# A helical minibinder against ribosomal protein uL10

Target, large ribosomal subunit protein uL10 from Francisella tularensis subsp. holarctica: MALRIEDKKAIVAEVAEQVSSALSAAVADYRGLTVNQMTSLRKQARESGVYLRVVRNNLARLAIKGTEFECLADALKGPLVLALSKDEPGAAAKLFKNFQKDHNAFEVKNLAMSGELFGPEKLDDFAKLPTREEALATLLNIMQAPVTKFVRTLNEIPSQAVRVFAAVGDSK

Starting binder, 67 residues: GHKLRREEKREIKRELRREMRRLTKGMLKKGLKVIIRNFLSKEDKKEFLRIHRKIKRAMERLIDKAV

Structure prediction before any mutation:
């Protein structure tokens, strides 16, 4: 009747593998959804590259232990569905935001990223996230622009420009 | 060509150091905003700060060599 211990271990192993490669996580209360609505959510998750799973809270706690998502353990209360972003950091949040908009019974409880737990008020912020690559590219541009401007100010010393660019390149 | 006088060199270095401090302070502020807004990790922040320090030191060396 209940899951066998072998089945429980398999579930924990599967979720743990997914958690280890996830970029962000979100949990939501799914009570009040019809089977058809839940099937729709699962379809949308597959299309968005989001791992979606209803997992008993005790099994979820085991799967996230020792990971950057361990902070979610305190949020695992009541029946929850777990969403893990695989390719884009905002995918799970975007999925949940759009679904919650169309289905009042669906309530996002928490989000997690980079070892920190966030409340549902951050849902919009997570949904807007660029890819990690885009965010890092923005950060690199912020570092490169002042170097370029400073080298132009020094304009009578072309050989020193090469050394500055080399030093920055070595740091990456 | 004509060489800069010692006092002119000091003034140019002072202005270049002021510009360097302005640019690196702006870099730090903007970079931390990106880190916060995109929920980047503590490791990403640490690496950014390390690179920021290296850039500042490289600019200081360039000022000393240019003038």
């Amino acid at each position: 009747m209940a899951l066998r211990i072998e089945d429980k271990k398999a579930i924990v192993a599967e979720v743990a593998e997914q958690v280890s490669s996830a970029l962000s996580a979100a949990v939501a209360d799914y009570r009040g959804l019809t089977v058809n609505q839940m099937t729709s959510l699962r379809k949308q998750a597959r299309e968005s590259g989001v791992y979606l799973r209803v997992v008993r809270n005790n099994l979820a706690r085991l799967a996230i232990k020792g990971t950057e998502f361990e902070c979610l353990a305190d949020a695992l209360k009541g029946p929850l569905v777990l969403a893990l972003s695989k390719d884009e950091p905002g995918a799970a949040a975007k999925l949940f935001k759009n679904f919650q908009k169309d289905h009042n019974a669906f309530e996002v409880k928490n989000l997690a990223m980079s070892g920190e737990l966030f409340g549902p008020e951050k849902l919009d912020d997570f949904a807007k996230l660029p890819t990690r690559e885009e965010a890092l590219a923005t950060l690199l541009n912020i570092m490169q622009a002042p170097v370029t401007k400073f080298v132009r100010t020094l304009n009578e010393i072309p050989s020193q420009a090469v050394r500055v660019f080399a030093a920055v390149g070595d740091s990456k | 060509g004509h060489k800069l006088r010692r006092e002119e060199k000091r003034e140019i270095k002072r202005e270049l150091r002021r510009e360097m401090r302005r640019l690196t302070k702006g870099m730090l502020k903007k970079g931390l905003k990106v880190i916060i807004r995109n929920f980047l990790s503590k490791e990403d922040k640490k690496e950014f700060l390390r690179i920021h320090r290296k850039i500042k030191r490289a600019m200081e060396r360039l000022i000393d060599k240019a003038v």

All structures and binding effects described here were computed, and none was measured.

The starting binder laid two helices along a largely hydrophobic helical stretch of the target that included L139, I142, M143, P146, V147, F150 and L154. In the turn between the helices, binder F39 lay against target F118, F126 and L129, and nearby binder D44 formed a salt bridge with target R132. Each variant was made from the best design at that point, termed the parent.

## The helices around target M143, F150 and L154

The I63Y variant was predicted to lose a great deal of affinity. In the parent, I63 of helix 2 rested against target F150, whereas the variant could not be placed reliably on the target. The larger, more polar tyrosine may not have fitted a space suited to an aliphatic side chain.

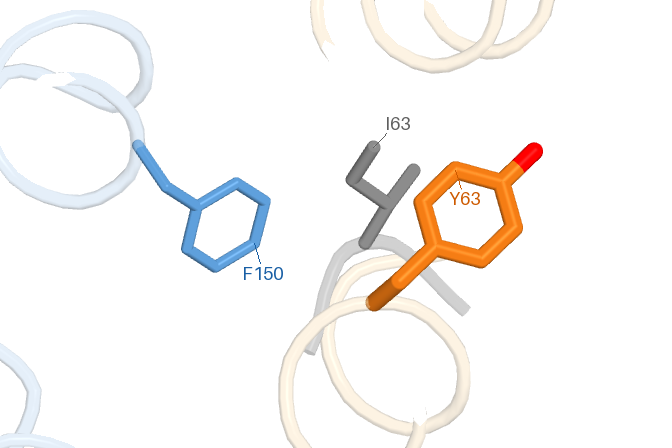
Binder I63Y beside target F150, with the old side chain in gray, the new one in orange and the target in blue. Dashes in these pictures mark polar contacts in a single prediction; some don't hold up in repeat predictions, and the text doesn't count them.

Bearing I36R, L62M and K65R, the binder was predicted to bind more strongly, and it became the parent. Binder M62 met target L154 as the leucine had, and positions 36 and 65 made no consistent contact before or after. Flexible methionine may have fitted L154 better, but the contacts did not single out any substitution.

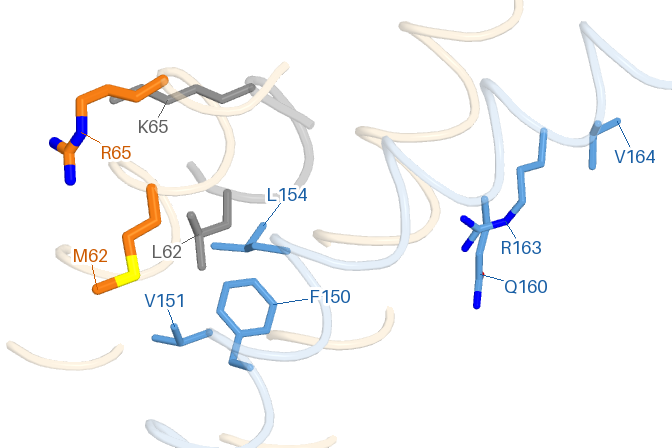
Binder L62M and K65R, with target F150, L154, Q160 and R163.

Together, L4Y and F48V had a roughly neutral influence on modelled binding, and the parent was retained. Binder position 4 lost target F165, although binder R5 picked it up. The smaller V48 kept target L139 but no longer reached M143. Either these contacts mattered little, or new ones elsewhere offset their loss.

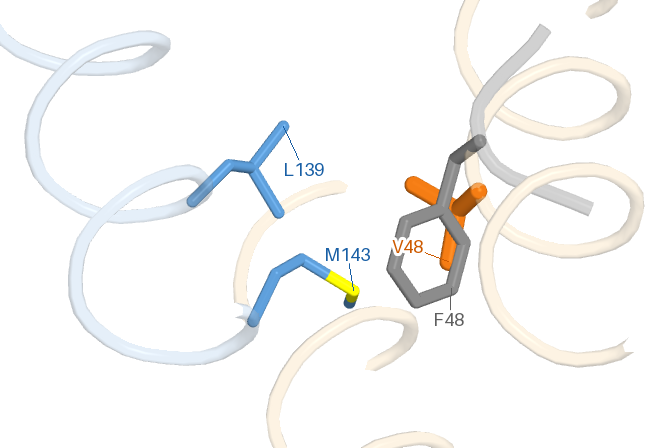
Binder F48V, with target L139 and M143.

With L4E, E19K and M62L included, the binder was expected to underperform the parent. Binder E4 lost target F165, L62 kept target L154, and K19 exchanged glancing contact with target K149 and F150 for a hydrogen bond to T153. A positive charge in place of a negative one near K149 may have outweighed that bond, although this change was not isolated.

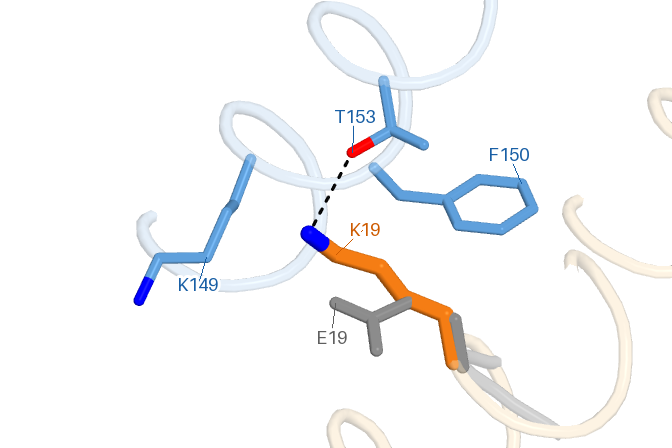
Binder E19K, with target K149, F150 and T153 and the parent overlaid on the new pose.

The pair L23I and M59T was predicted to be detrimental relative to the parent. Binder I23 kept target P146 and F150 and added K149, while T59 kept target F150 but lost V147. Threonine offers less nonpolar surface than methionine, and both new residues are β-branched and less suited to a helix, so either could have contributed.

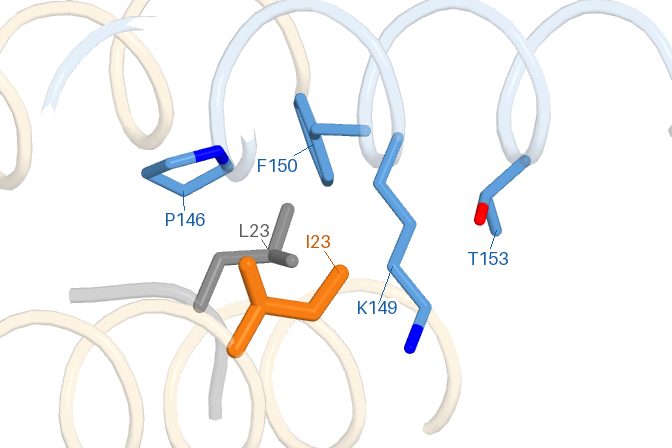
Binder L23I, with target P146, K149, F150 and T153.

The variant carrying R22Y and L23V lost predicted affinity. Tyrosine removed a like-charge pairing between binder R22 and target K149 but made no lasting contact of its own. Binder V23 only grazed target P146, where leucine had covered both P146 and F150. The lost hydrophobic packing probably outweighed any electrostatic relief.

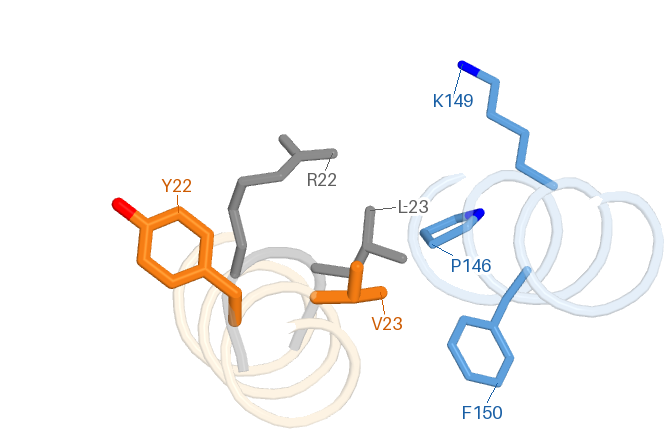
Binder L23V and R22Y, with target P146, K149 and F150.

Bearing L16F and E19N, the binder was computed to bind less strongly. Binder F16 met the same target residues as leucine, L154 and I157, while N19 stayed at the edge of target F150 and lost the light contact with K149. Crowding by the ring was one possible cause. Another was removal of the negative charge near K149, a feature shared with the E19K variant.

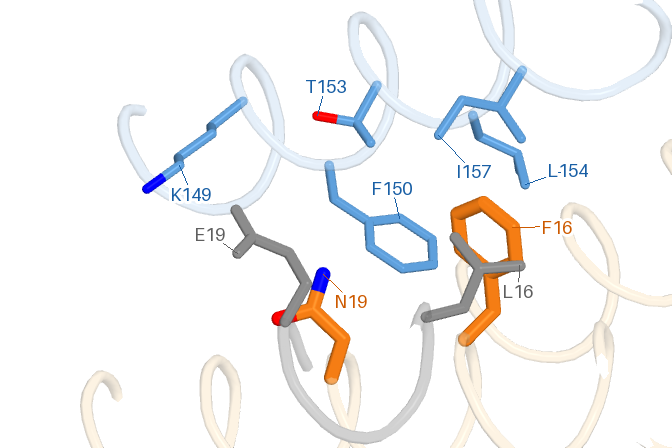
Binder L16F and E19N, with target K149, F150, L154 and I157.

## The turn beside target S114

F39G, in the turn of the binder, favored predicted binding and was carried forward. Phenylalanine had made broad contact with target M113, F118, K122, D125, F126 and L129, whereas glycine only brushed target L23, P89, M113 and S114. Its neighbours engaged instead: binder R36 took over the backbone hydrogen bond to target S114, and binder L40 settled against target R132 and A135. The backbone freedom of glycine plausibly let the turn sit better, despite the loss of an extensive side-chain contact.

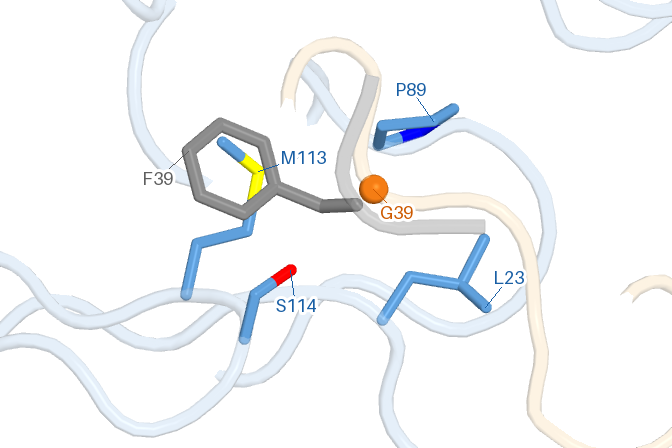
Binder F39G, with target L23, P89, M113 and S114 and the parent overlaid on the new pose.

## The binder's N-terminus and the patch around target L139

The combination of R5E, E8L, M20K and I51R was predicted to be slightly beneficial, and it gave the next parent. Binder L8 reached target F165, where glutamate had made no stable contact, and E5 came within light reach of target V162 and A166. Binder K20 and R51 preserved contact with target F150 and M143, respectively, presumably through their long aliphatic stems. The new hydrophobic contact at position 8 was a plausible but unproven source of the gain.

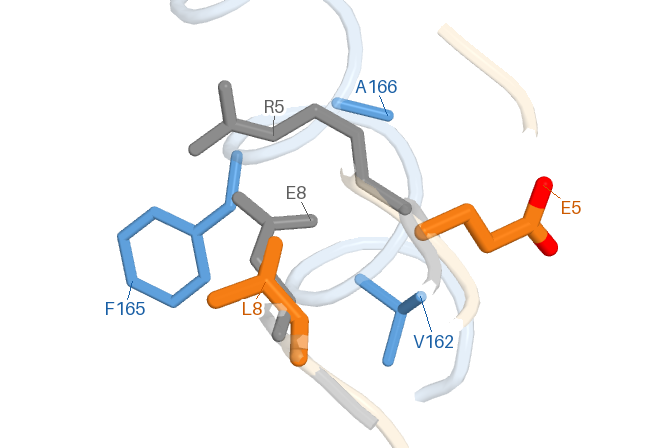
Binder E8L and R5E, with target V162, F165 and A166.

With G1L, I35L and K42S included, the binder was expected to fall short of the parent. Binder position 1 lost a backbone hydrogen bond to target D170, position 42 lost a marginal contact with target S20, and L35 remained on target L139. Binder I12 and L16 also disengaged from target I157. None of these changes clearly accounted for the result.

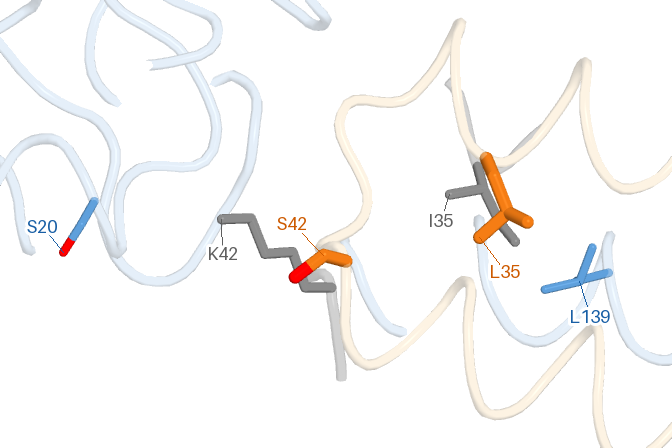
Binder I35L and K42S, with target S20 and L139.

The variant carrying L4I and I35L kept about the same predicted affinity and was not adopted. Binder I4 only skimmed target F165, where leucine had lain against F165 and A166, and L35 again held target L139. The contacts with target I157 were lost here too, suggesting that neither their loss nor I35L alone explained the preceding decline.

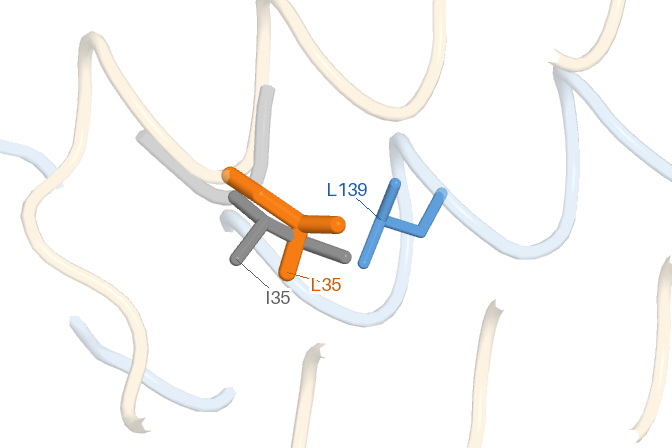
Binder I35L, with target L139.

Bearing G1S and V34H, the binder was predicted to bind slightly more strongly, and both substitutions were kept. Binder S1 gave up the hydrogen bond to target D170, which therefore appeared dispensable. Binder H34 retained valine's contacts with target T138, L139 and I142, and it also reached A135 and hydrogen-bonded to its backbone. A ring able to pack while making a polar bond seemed the likelier contributor, although it was not tested alone.

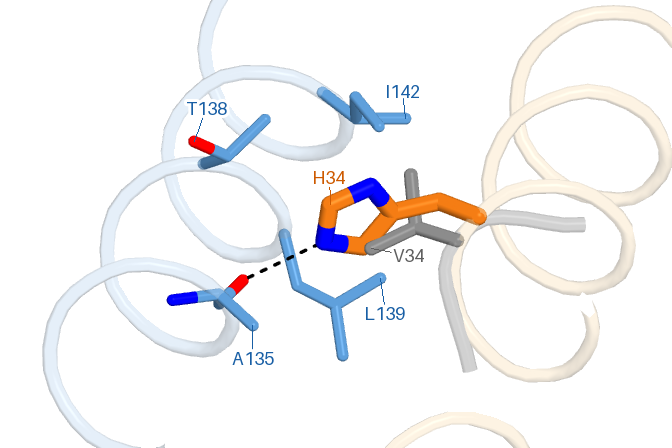
Binder V34H, with target A135, T138, L139 and I142.

## The central hydrophobic face and its flanks

A66F, near the end of helix 2, had an essentially neutral influence on computed binding and was not retained. Alanine had scarcely reached target L154, whereas phenylalanine lay against both L154 and P158. Added contact at this edge thus brought no evident benefit.

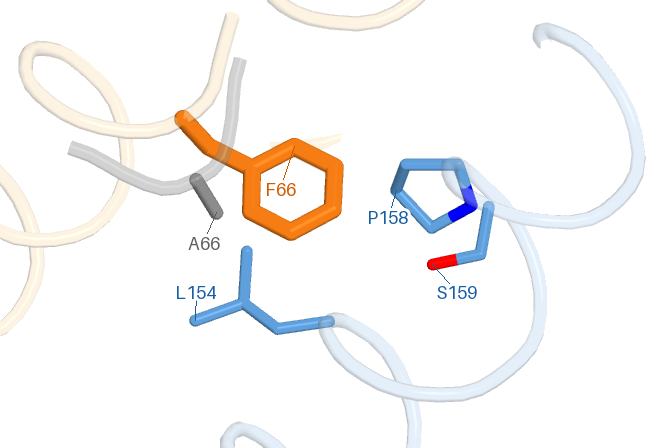
Binder A66F, with target L154, P158 and S159.

With E5K, G39M, H52N and M62L included, the binder was expected to underperform the parent by a wide margin. Binder K5 and L62 kept target F165 and L154, respectively, and position 52 stayed out of contact. Binder M39 returned to target D125, F126 and L129, part of the patch once occupied by phenylalanine, and R36 lost its hydrogen bond and packing with target S114. This supported the inference that bulk at position 39 displaced the turn, though the other substitutions may have added to the loss.

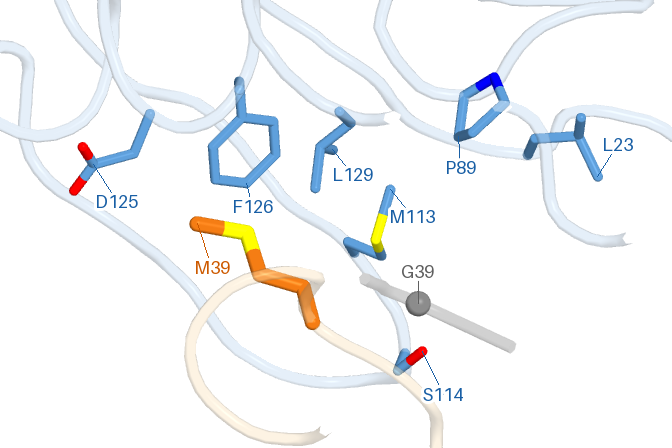
Binder G39M, with target M113, S114, D125, F126 and L129.

L23R was predicted to be strongly detrimental relative to the parent. Binder L23 had rested on target P146 and F150, and with arginine no reliable binding arrangement emerged. A long, charged side chain was probably incompatible with this central nonpolar site.

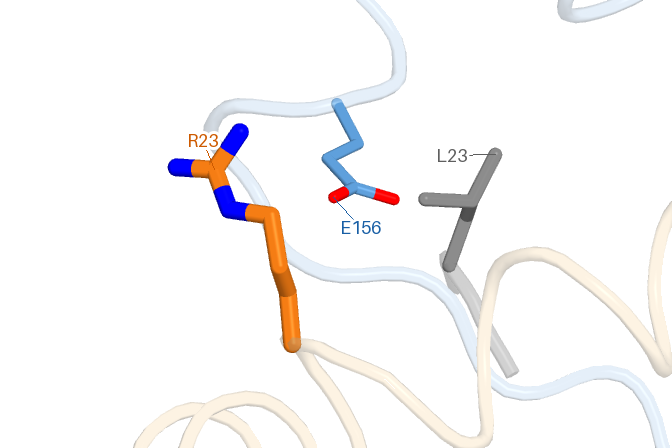
Binder L23R, with target E156 and the parent overlaid on the new pose.

The variant carrying L16V, K20I and R36S lost modelled affinity. Binder V16 kept target I157 but traded L154 for F150, and I20 remained on F150. Binder S36 preserved the backbone hydrogen bond to target S114 without arginine's packing. Binder E19 and I63 also left F150, suggesting a disturbed fit around that ring, though the loss could not be assigned to one substitution.

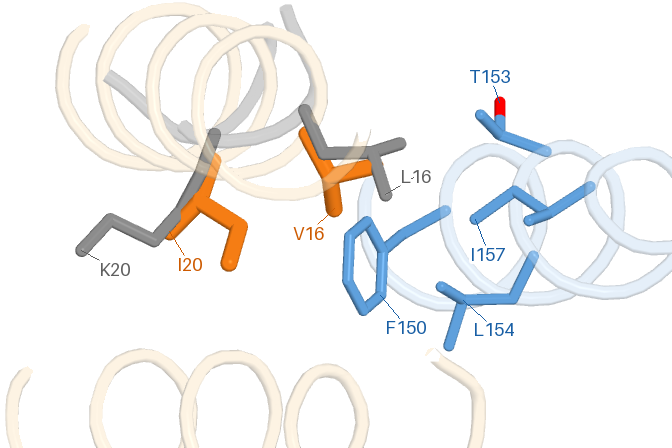
Binder L16V and K20I, with target F150, T153, L154 and I157.

## The interface as a whole

The best design carried G1S, R5E, E8L, M20K, V34H, I36R, F39G, I51R, L62M and K65R. It was predicted to bind far better than the starting binder, with a confidently modelled interface.

Final binder: SHKLERELKREIKRELRREKRRLTKGMLKKGLKHIRRNGLSKEDKKEFLRRHRKIKRAMERMIDRAV

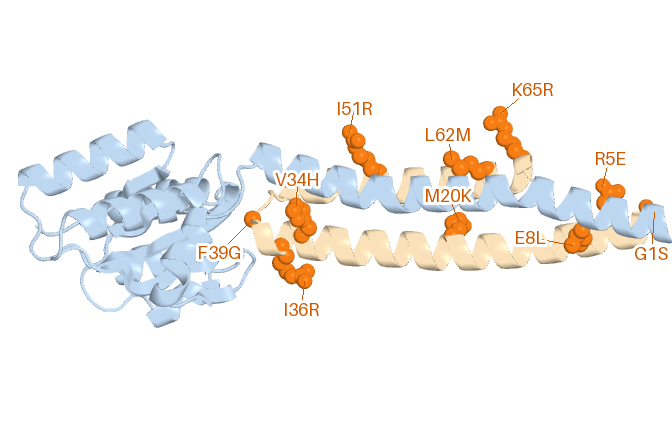
The final complex, with the target in pale blue, the binder in pale orange and side chains that differ from the start as orange spheres.

The predictions favored medium-sized aliphatic side chains along the target's hydrophobic stretch. Binder L23, M59 and I63 surrounded target F150, L16 and M62 covered target L154, and the unvaried M27 and I55 met target M143. Arginine at binder position 23 and tyrosine at 63 were each highly unfavorable alone. Variants with β-branched residues at 16, 23 or 59, or without the glutamate at 19 near target K149, also fared worse, always alongside other substitutions.

Around the binder's turn, the predictions favored glycine over a bulky residue at 39, with R36 against target S114, L40 on target A135 and L136, and D44 paired with target R132. Histidine at binder position 34 and leucine at 8 accompanied slight gains, while positions 4, 48 and 66 appeared more tolerant. Overall, the models favored a compact, flexible turn and an intact aliphatic face around target F150, with long charged side chains tolerated at binder positions 20 and 51 but not at 23.